# A minibinder for a Bdellovibrio cyclic nucleotide-binding domain

The target was a cyclic nucleotide-binding domain-containing protein from an unclassified Bdellovibrio.

Target sequence: MSALEQLHKQEYKAGEFIFFQGDVEKHFYIIETGTVKICTMDRAGKEVEINRIADGESFGEFALLDNAPRSASAKCVTDVVVVRVSEDGFQELLNDLPVWANCMLKSFVGRLKKIMDEQKDQQV

Starting binder sequence: PSRRERESYRVSYLLMILRRLSRSDVPEEDLENALILIAFVKELIPKAVERERERALRRARAIERRLREKLREARRRS

Here is the predicted structure of the unmutated complex.
């Protein structure tokens, strides 16, 4: 089974969740059509919207370096079509990049993860 | 997926990471390197699916503008 077979479209209806806070998965997503909100639950159990993203934008970007559970849920605001990319599918997308670009990208991903982890620690 | 579709996905992912970096408090070196990578991404955009090129270029230019602004701010403090 080739890694490219991990690049496939998925369709969701408005109101559906693509993933939930706490899920353990290593995919990232590219929105082809529609709007997705990134949200979390506060202490009272109330949904808190963090961000909205739409056509051509991506989310779940830490899949390569982060085995941690999802820090937020992804919920469809409209009907949504996404491309779901596995870790293996992502590596296939990177295969043709120059080594310097891959190294730089991996360094940036590490930086972003560290910043996110520091922000979570500040909430304690 | 076609070769052009794969390039479109590659461009989208790179722009996502660079956008997140441009909105984060990162060292001056990361800002300098991000400008190098965004220039490379602009070279990939013509290889992407035609109908997506204009939007990808607008995103790249917006990210680049933010990176340059942050780099100027960082240099004023040094």
């Amino acid at each position: 089974m080739s890694a490219l077979e991990q690049l496939h479209k998925q369709e969701y209806k408005a109101g559906e969740f693509i993933f939930f806070q706490g899920d353990v998965e290593k995919h990232f997503y590219i929105i082809e059509t529609g709007t997705v909100k990134i949200c979390t639950m506060d202490r009272a159990g109330k949904e808190v919207e963090i961000n909205r993203i739409a056509d051509g934008e991506s989310f779940g970007e830490f899949a390569l370096l982060d085995n941690a559970p999802r820090s937020a849920s992804a919920k469809c605001v409209t009907d949504v079509v996404v491309v779901r990319v596995s870790e293996d599918g992502f590596q296939e997308l990177l295969n043709d990049l120059p080594v310097w670009a891959n190294c730089m990208l991996k360094s940036f991903v590490g930086r972003l993860k560290k910043i996110m982890d520091e922000q979570k620690d500040q909430q304690v | 997926p076609s070769r052009r579709e794969r390039e479109s996905y590659r461009v989208s992912y790179l722009l996502m990471i660079l956008r997140r970096l441009s909105r984060s408090d990162v060292p001056e070196e990361d800002l300098e390197n991000a400008l190098i990578l965004i220039a490379f991404v602009k070279e990939l955009i013509p290889k992407a699916v035609e109908r997506e090129r204009e939007r990808a270029l607008r995103r790249a230019r917006a990210i680049e503008r933010r990176l340059r602004e942050k780099l100027r701010e960082a240099r004023r403090r040094s």

All structures and binding outcomes described here were computed, not measured.

## 1. L18F and D30L

The binder with L18F and D30L was predicted to underperform the starting design, which remained the working design. Binder residue 18, in helix 1, touched target Phe108 as either leucine or phenylalanine. In helix 2, Leu30 lay against target Phe108 and Arg111 but lacked the aspartate's salt bridge to Arg111. Binder Glu29 took up that pairing, so lost charge alone may not explain the decline.

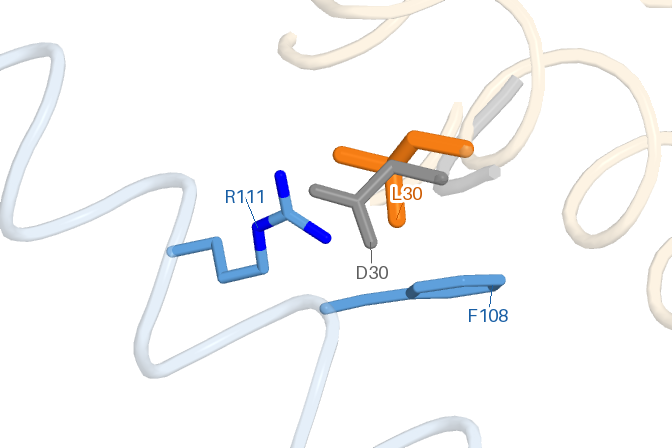
D30L beside target Phe108 and Arg111, with the old side chain gray, the new one orange and target residues blue. In every panel, a dashed line is a polar contact in that particular model; the text counts only contacts that most of the models share.

## 2. Y9K and L37I

In the model, Y9K with L37I appeared to leave the binder worse at binding. Lysine replaced an aromatic ring in helix 1 that had rested on target Ile30, Val83 and Leu93, plausibly a poor setting for a charge. In helix 2, Ile37 kept target Trp100 and Ala101 but exchanged Phe108 for Met104. Neither mutation was retained.

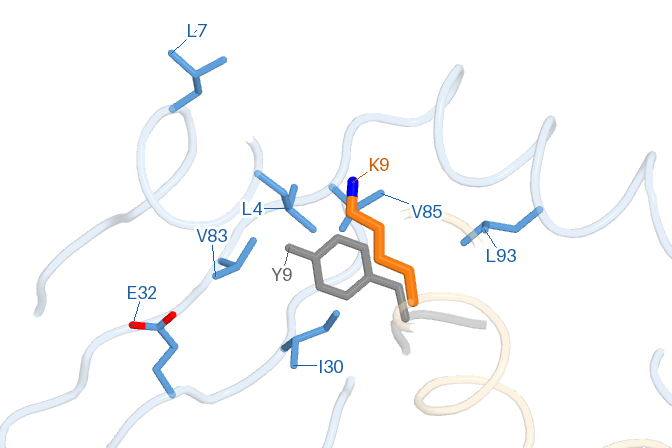
Y9K near target Ile30, Val83, Val85 and Leu93.

## 3. L21E

Calculations indicated that L21E strongly disfavored complex formation, and it was discarded. Binder Leu21, late in helix 1, had nestled against target Phe108 and Leu112; the variant could not be placed reliably. Burying a carboxylate against these nonpolar groups probably cost too much.

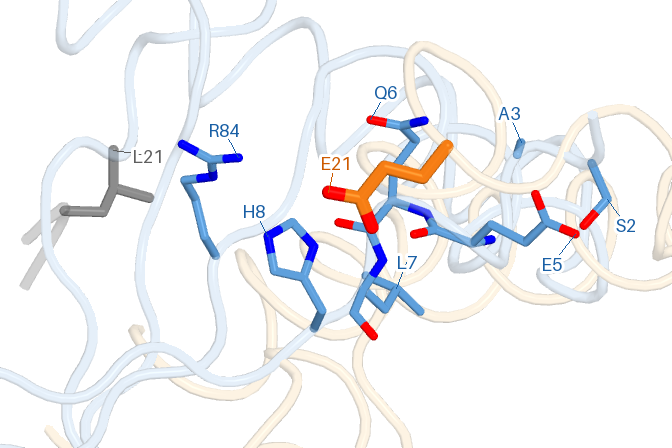
The L21E variant overlaid on the working design's pose, with target residues including Gln6, Leu7, His8 and Arg84.

## 4. P27S and L57M

The binder with P27S and L57M was predicted to match the working design, which stayed unchanged. Serine gave up the loop proline's contact with target Arg111, while binder Asp30 settled against that arginine. Binder residue 57, in helix 3, had no lasting contact in either form.

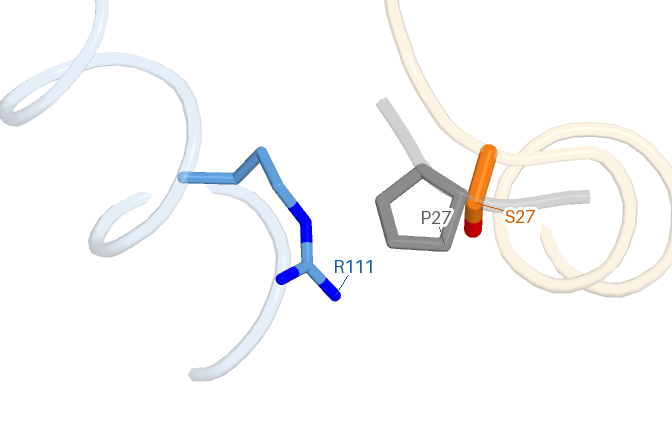
P27S beside target Arg111.

## 5. I36T

In the model, I36T left binding no better or worse and was not adopted. This helix 2 residue still touched target Trp100 and now also met Met104. Threonine retains a branched shape and a methyl group, which apparently sufficed here.

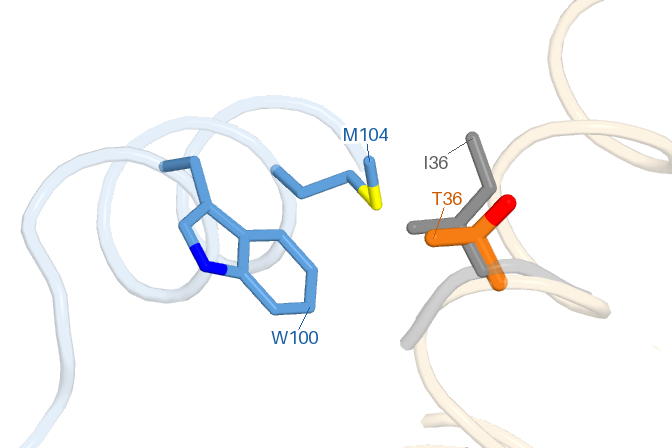
I36T beside target Trp100 and Met104.

## 6. R6K, I17L and F40H

Calculations indicated that R6K, I17L and F40H together were neutral toward complex formation. In binder helix 1, Lys6 kept target Leu4 but lost Leu93, and Leu17 kept target Leu105 and Val109 while trading Glu61 for Leu112. In helix 2, His40 held target Pro98 and Trp100 but not Leu97. Broadly similar shapes may explain the tolerance. None was carried forward.

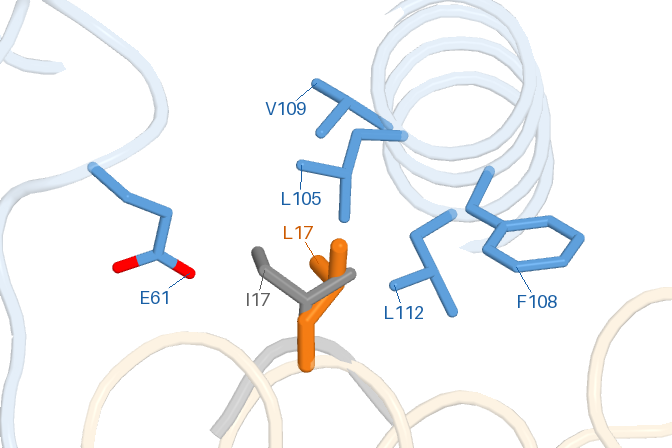
I17L among target Glu61, Leu105, Phe108, Val109 and Leu112.

## 7. Y13L and L21V

The binder with Y13L and L21V was predicted to outbind the working design and replaced it. In helix 1, Leu13 kept the tyrosine's contacts with target Phe28 and Phe90 and reached Ile30 instead of Leu105. A smaller side chain without a hydroxyl may suit this hydrophobic pocket. Binder Val21 preserved contact with target Phe108 and Leu112. The two contributions could not be separated.

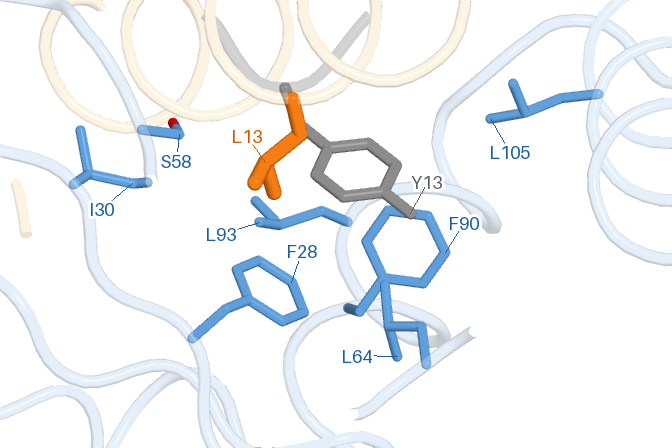
Y13L among target Phe28, Ile30, Phe90, Leu93 and Leu105.

## 8. V21G

In the model, V21G left the binder far worse at binding, with no dependable bound arrangement, so valine stayed. Glycine removed the side chain that had met target Phe108 and Leu112, and it also tends to destabilize helices. Together with step 3, this suggested that binder position 21 needed a nonpolar side chain.

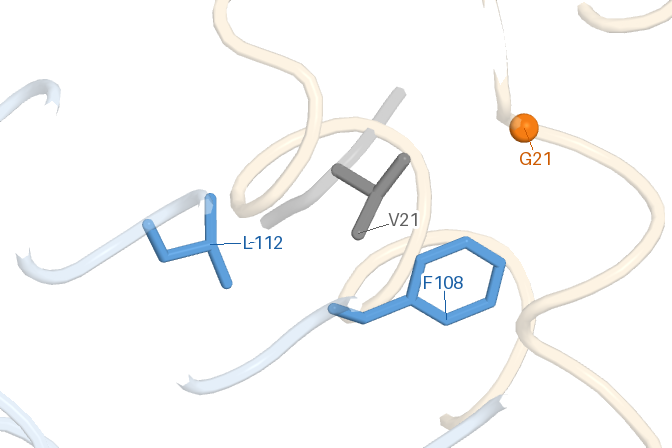
The V21G variant overlaid on the working design's pose, near target Phe108 and Leu112.

## 9. Y9R, R20M and V21L

Calculations indicated that Y9R, R20M and V21L together strongly disfavored complex formation. No convincing complex emerged, and the set was dropped. Binder Tyr9 had covered a nonpolar patch and hydrogen-bonded to target Glu32, while binder Arg20 had formed a salt bridge with target Glu61. Since the starting design accommodated Leu21, the other two mutations were likelier causes.

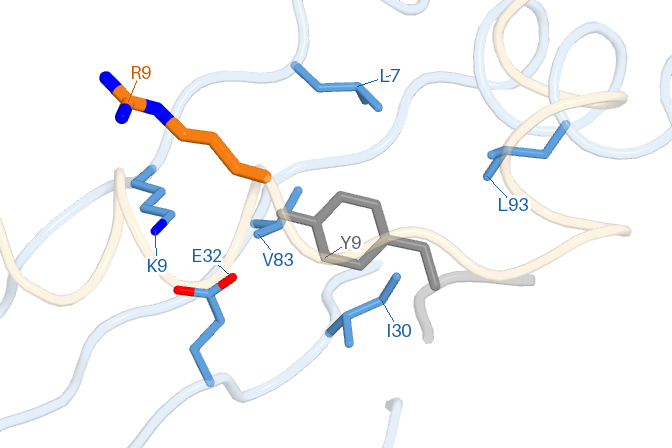
Y9R overlaid on the working design's pose, near target Leu7, Ile30, Glu32, Val83 and Leu93.

## 10. R10L, R20H and D25P

The binder with R10L, R20H and D25P was predicted to outbind the working design, and all three were carried forward. In helix 1, Leu10 gave up a hydrogen bond to the backbone of target Leu93 and a salt bridge to Asp96, lying instead against Leu93 and Leu97; binder Arg6 took over the bridge. Binder His20 replaced the salt bridge to target Glu61 with a hydrogen bond and still touched Leu112. In the loop, Pro25 rested on target Ile115, which aspartate had only grazed. Better nonpolar matching may have helped, although no mutation was isolated.

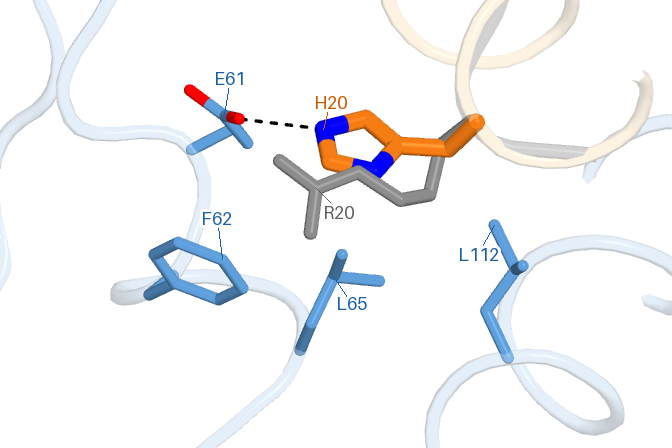
R20H among target Glu61, Phe62, Leu65 and Leu112.

## 11. N33M

In the model, N33M made the binder neither better nor worse at binding and was set aside. Both side chains at this helix 2 position touched target Met104 and Phe108, so the extra hydrophobicity brought no new partner.

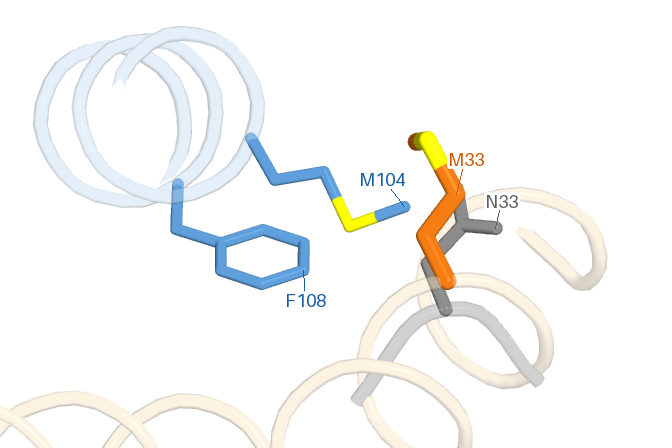
N33M beside target Met104 and Phe108.

## 12. S24M

Calculations indicated that S24M was neutral toward complex formation, and it was not kept. The binder's loop serine had only brushed target Leu112 and Ile115, whereas methionine lay against both and reached Met116. The contacts did not explain why this brought no gain.

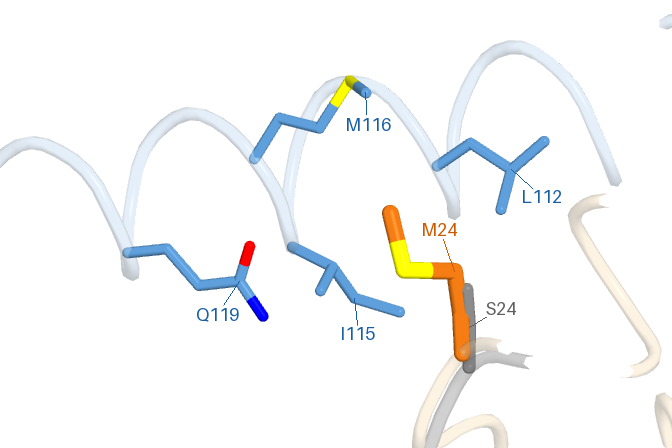
S24M near target Leu112, Ile115, Met116 and Gln119.

## 13. E5Q and E52D

The binder with E5Q and E52D was predicted to match the working design, which was retained. In helix 1, Gln5 lost a salt bridge to target Lys9 but also removed a like-charge encounter with target Glu32, effects that may have canceled. In helix 3, Asp52 put a negative charge near target Asp55 without an evident net penalty.

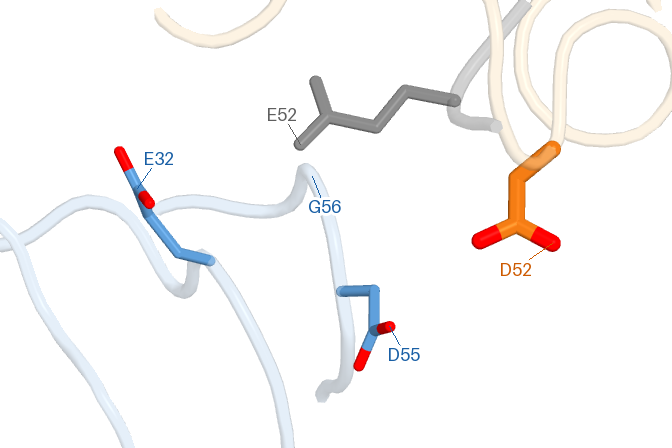
E52D near target Glu32, Asp55 and Gly56.

## 14. D30L, L37F and E52D

In the model, D30L, L37F and E52D together appeared to weaken binding and were rejected. Binder Leu30 touched target Phe108, Arg111 and Leu112 but again lacked the salt bridge. The bulkier binder Phe37 left target Trp100 and Ala101 for Met104 and Leu105, keeping Phe108. Binder Asp52 made no persistent contact and had been tolerated in step 13, which pointed toward the helix 2 mutations.

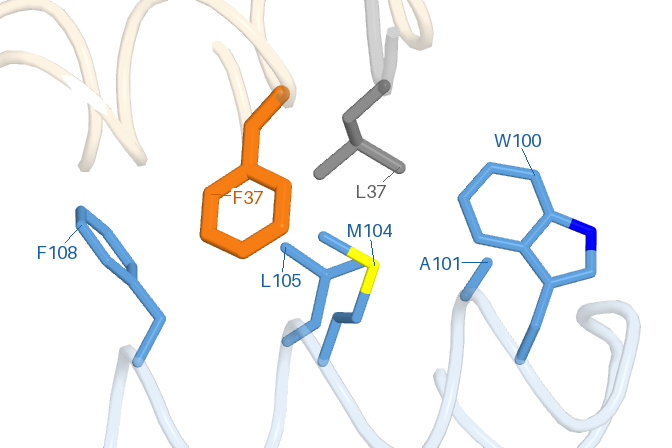
L37F among target Trp100, Ala101, Met104, Leu105 and Phe108.

## 15. H20M

Calculations indicated that H20M strongly disfavored complex formation, so histidine stayed. The variant had no trustworthy bound position. Binder His20, like arginine before it, could donate a hydrogen bond to target Glu61 while touching Leu112. Methionine offered no such donor and probably left the carboxylate unsatisfied, which may also account for step 9.

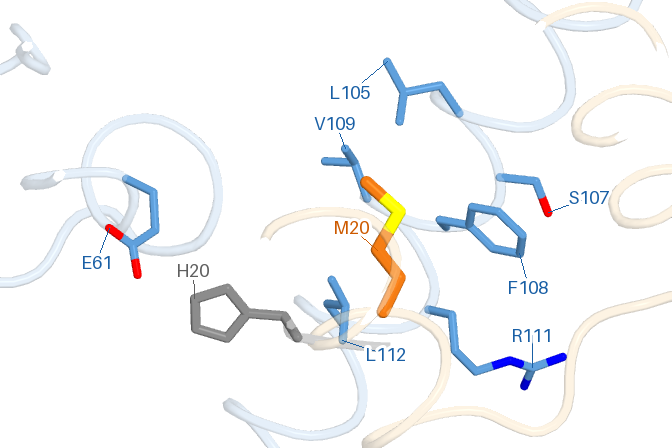
The H20M variant overlaid on the working design's pose, with target residues including Glu61, Phe108 and Leu112.

## 16. S12Y, L14N and E52R

The binder with S12Y, L14N and E52R was predicted to match the working design and did not replace it. In helix 1, Tyr12 exchanged hydrogen bonds to target Ser58 and the Gly56 backbone for packing against Ile30 and Gly56. Binder Asn14 kept target Leu105 but lost Leu97, while binder Arg52 gained a salt bridge to target Asp55. Gains and losses may have balanced.

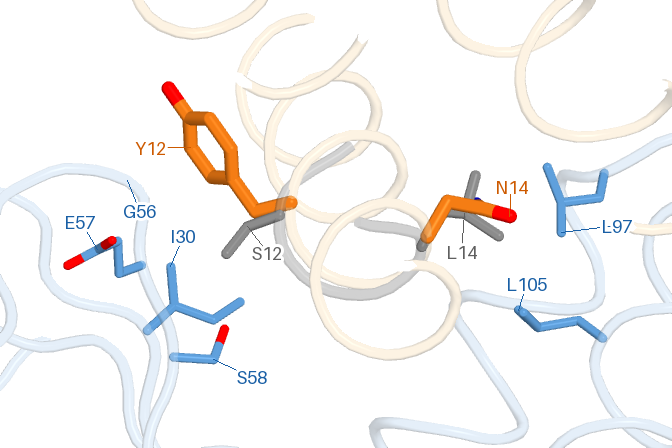
S12Y and L14N near target Ile30, Gly56, Ser58, Leu97 and Leu105.

## 17. E5T, L18E and A34E

In the model, E5T, L18E and A34E left the binder far worse at binding, without a credible complex, and were discarded. Binder Leu18 and Ala34 had both touched target Phe108 from neighboring helices. Two carboxylates crowded against that ring seemed the likeliest cause, since binder Glu5 had given up its salt bridge in step 13 without apparent harm.

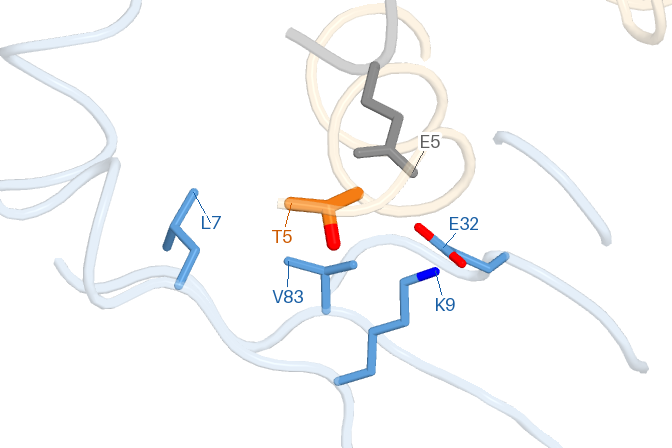
E5T overlaid on the working design's pose, near target Leu7, Lys9, Glu32 and Val83.

## 18. L14Y and L18V

Calculations indicated that L14Y with L18V disfavored complex formation, and the pair was dropped. Binder Tyr14 kept target Leu97 and Leu105, but the shorter Val18 no longer held target Phe108, and binder Leu37 lost target Ala101. Either added bulk at 14 or lost reach at 18 could have been responsible.

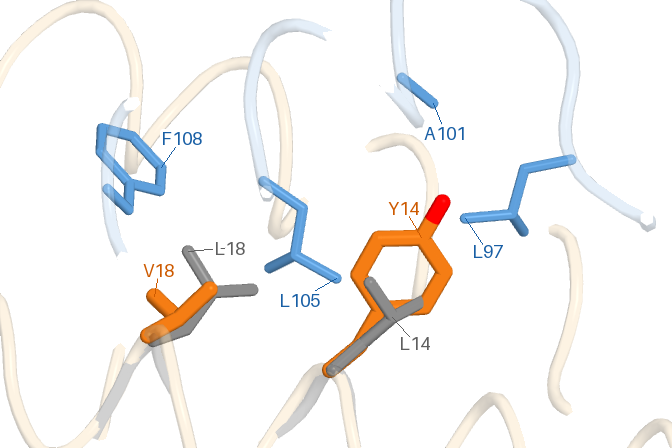
L14Y and L18V near target Leu97, Ala101, Leu105 and Phe108.

## 19. E52V

The binder with E52V was predicted to outbind the working design and took its place. The helix 3 glutamate had only skimmed target Glu32 and Gly56, whereas valine sat against Asp55 and Gly56. Binder Leu13 also gained target Leu93, and binder His20 gained target Phe62. Compact, uncharged packing may suit this acidic edge, where neither aspartate nor arginine had brought a gain in combination with other mutations.

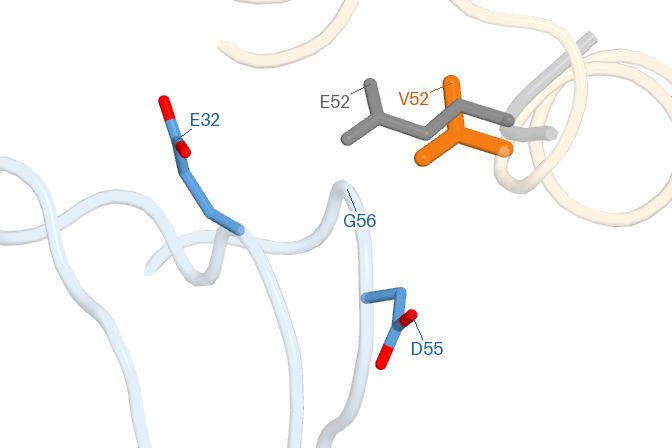
E52V near target Glu32, Asp55 and Gly56.

## What the predictions favored

The best design carried R10L, Y13L, R20H, L21V, D25P and E52V. It was predicted to bind far better than the starting design, with a confidently modeled interface.

Final binder sequence: PSRRERESYLVSLLLMILRHVSRSPVPEEDLENALILIAFVKELIPKAVERVRERALRRARAIERRLREKLREARRRS

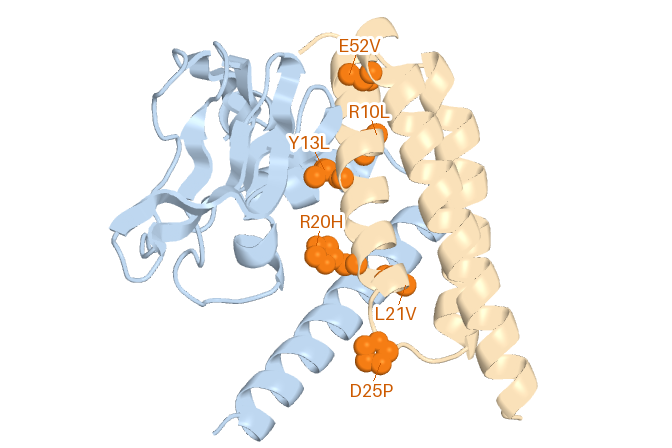
The final complex, with the target pale blue, the binder pale orange and side chains that differ from the start as orange spheres.

The predictions favored a largely hydrophobic helix 1. Binder Tyr9, Leu10 and Leu13 covered the surface formed by target Phe28, Ile30, Val83, Phe90, Leu93 and Leu97, although the leucines were only tested in combinations. Binder Ile17 met target Leu105 and Val109, and leucine was also tolerated there. The clearest requirements were valine or leucine at binder position 21, against target Phe108 and Leu112, and a hydrogen-bond donor such as histidine or arginine at position 20, facing target Glu61.

Combined mutations gave weaker support for keeping binder Leu18 and Ala34 against target Phe108, binder Leu37 against target Trp100 and Ala101, and binder Asp30 paired with target Arg111. Valine was favored at binder position 52, beside target Asp55 and Gly56, while positions 24, 27, 33 and 36 tolerated change without gain. The calculations argued against acidic residues at binder position 21 and probably at 18 and 34, glycine at 21, methionine at 20 and, less certainly, a positive charge at 9.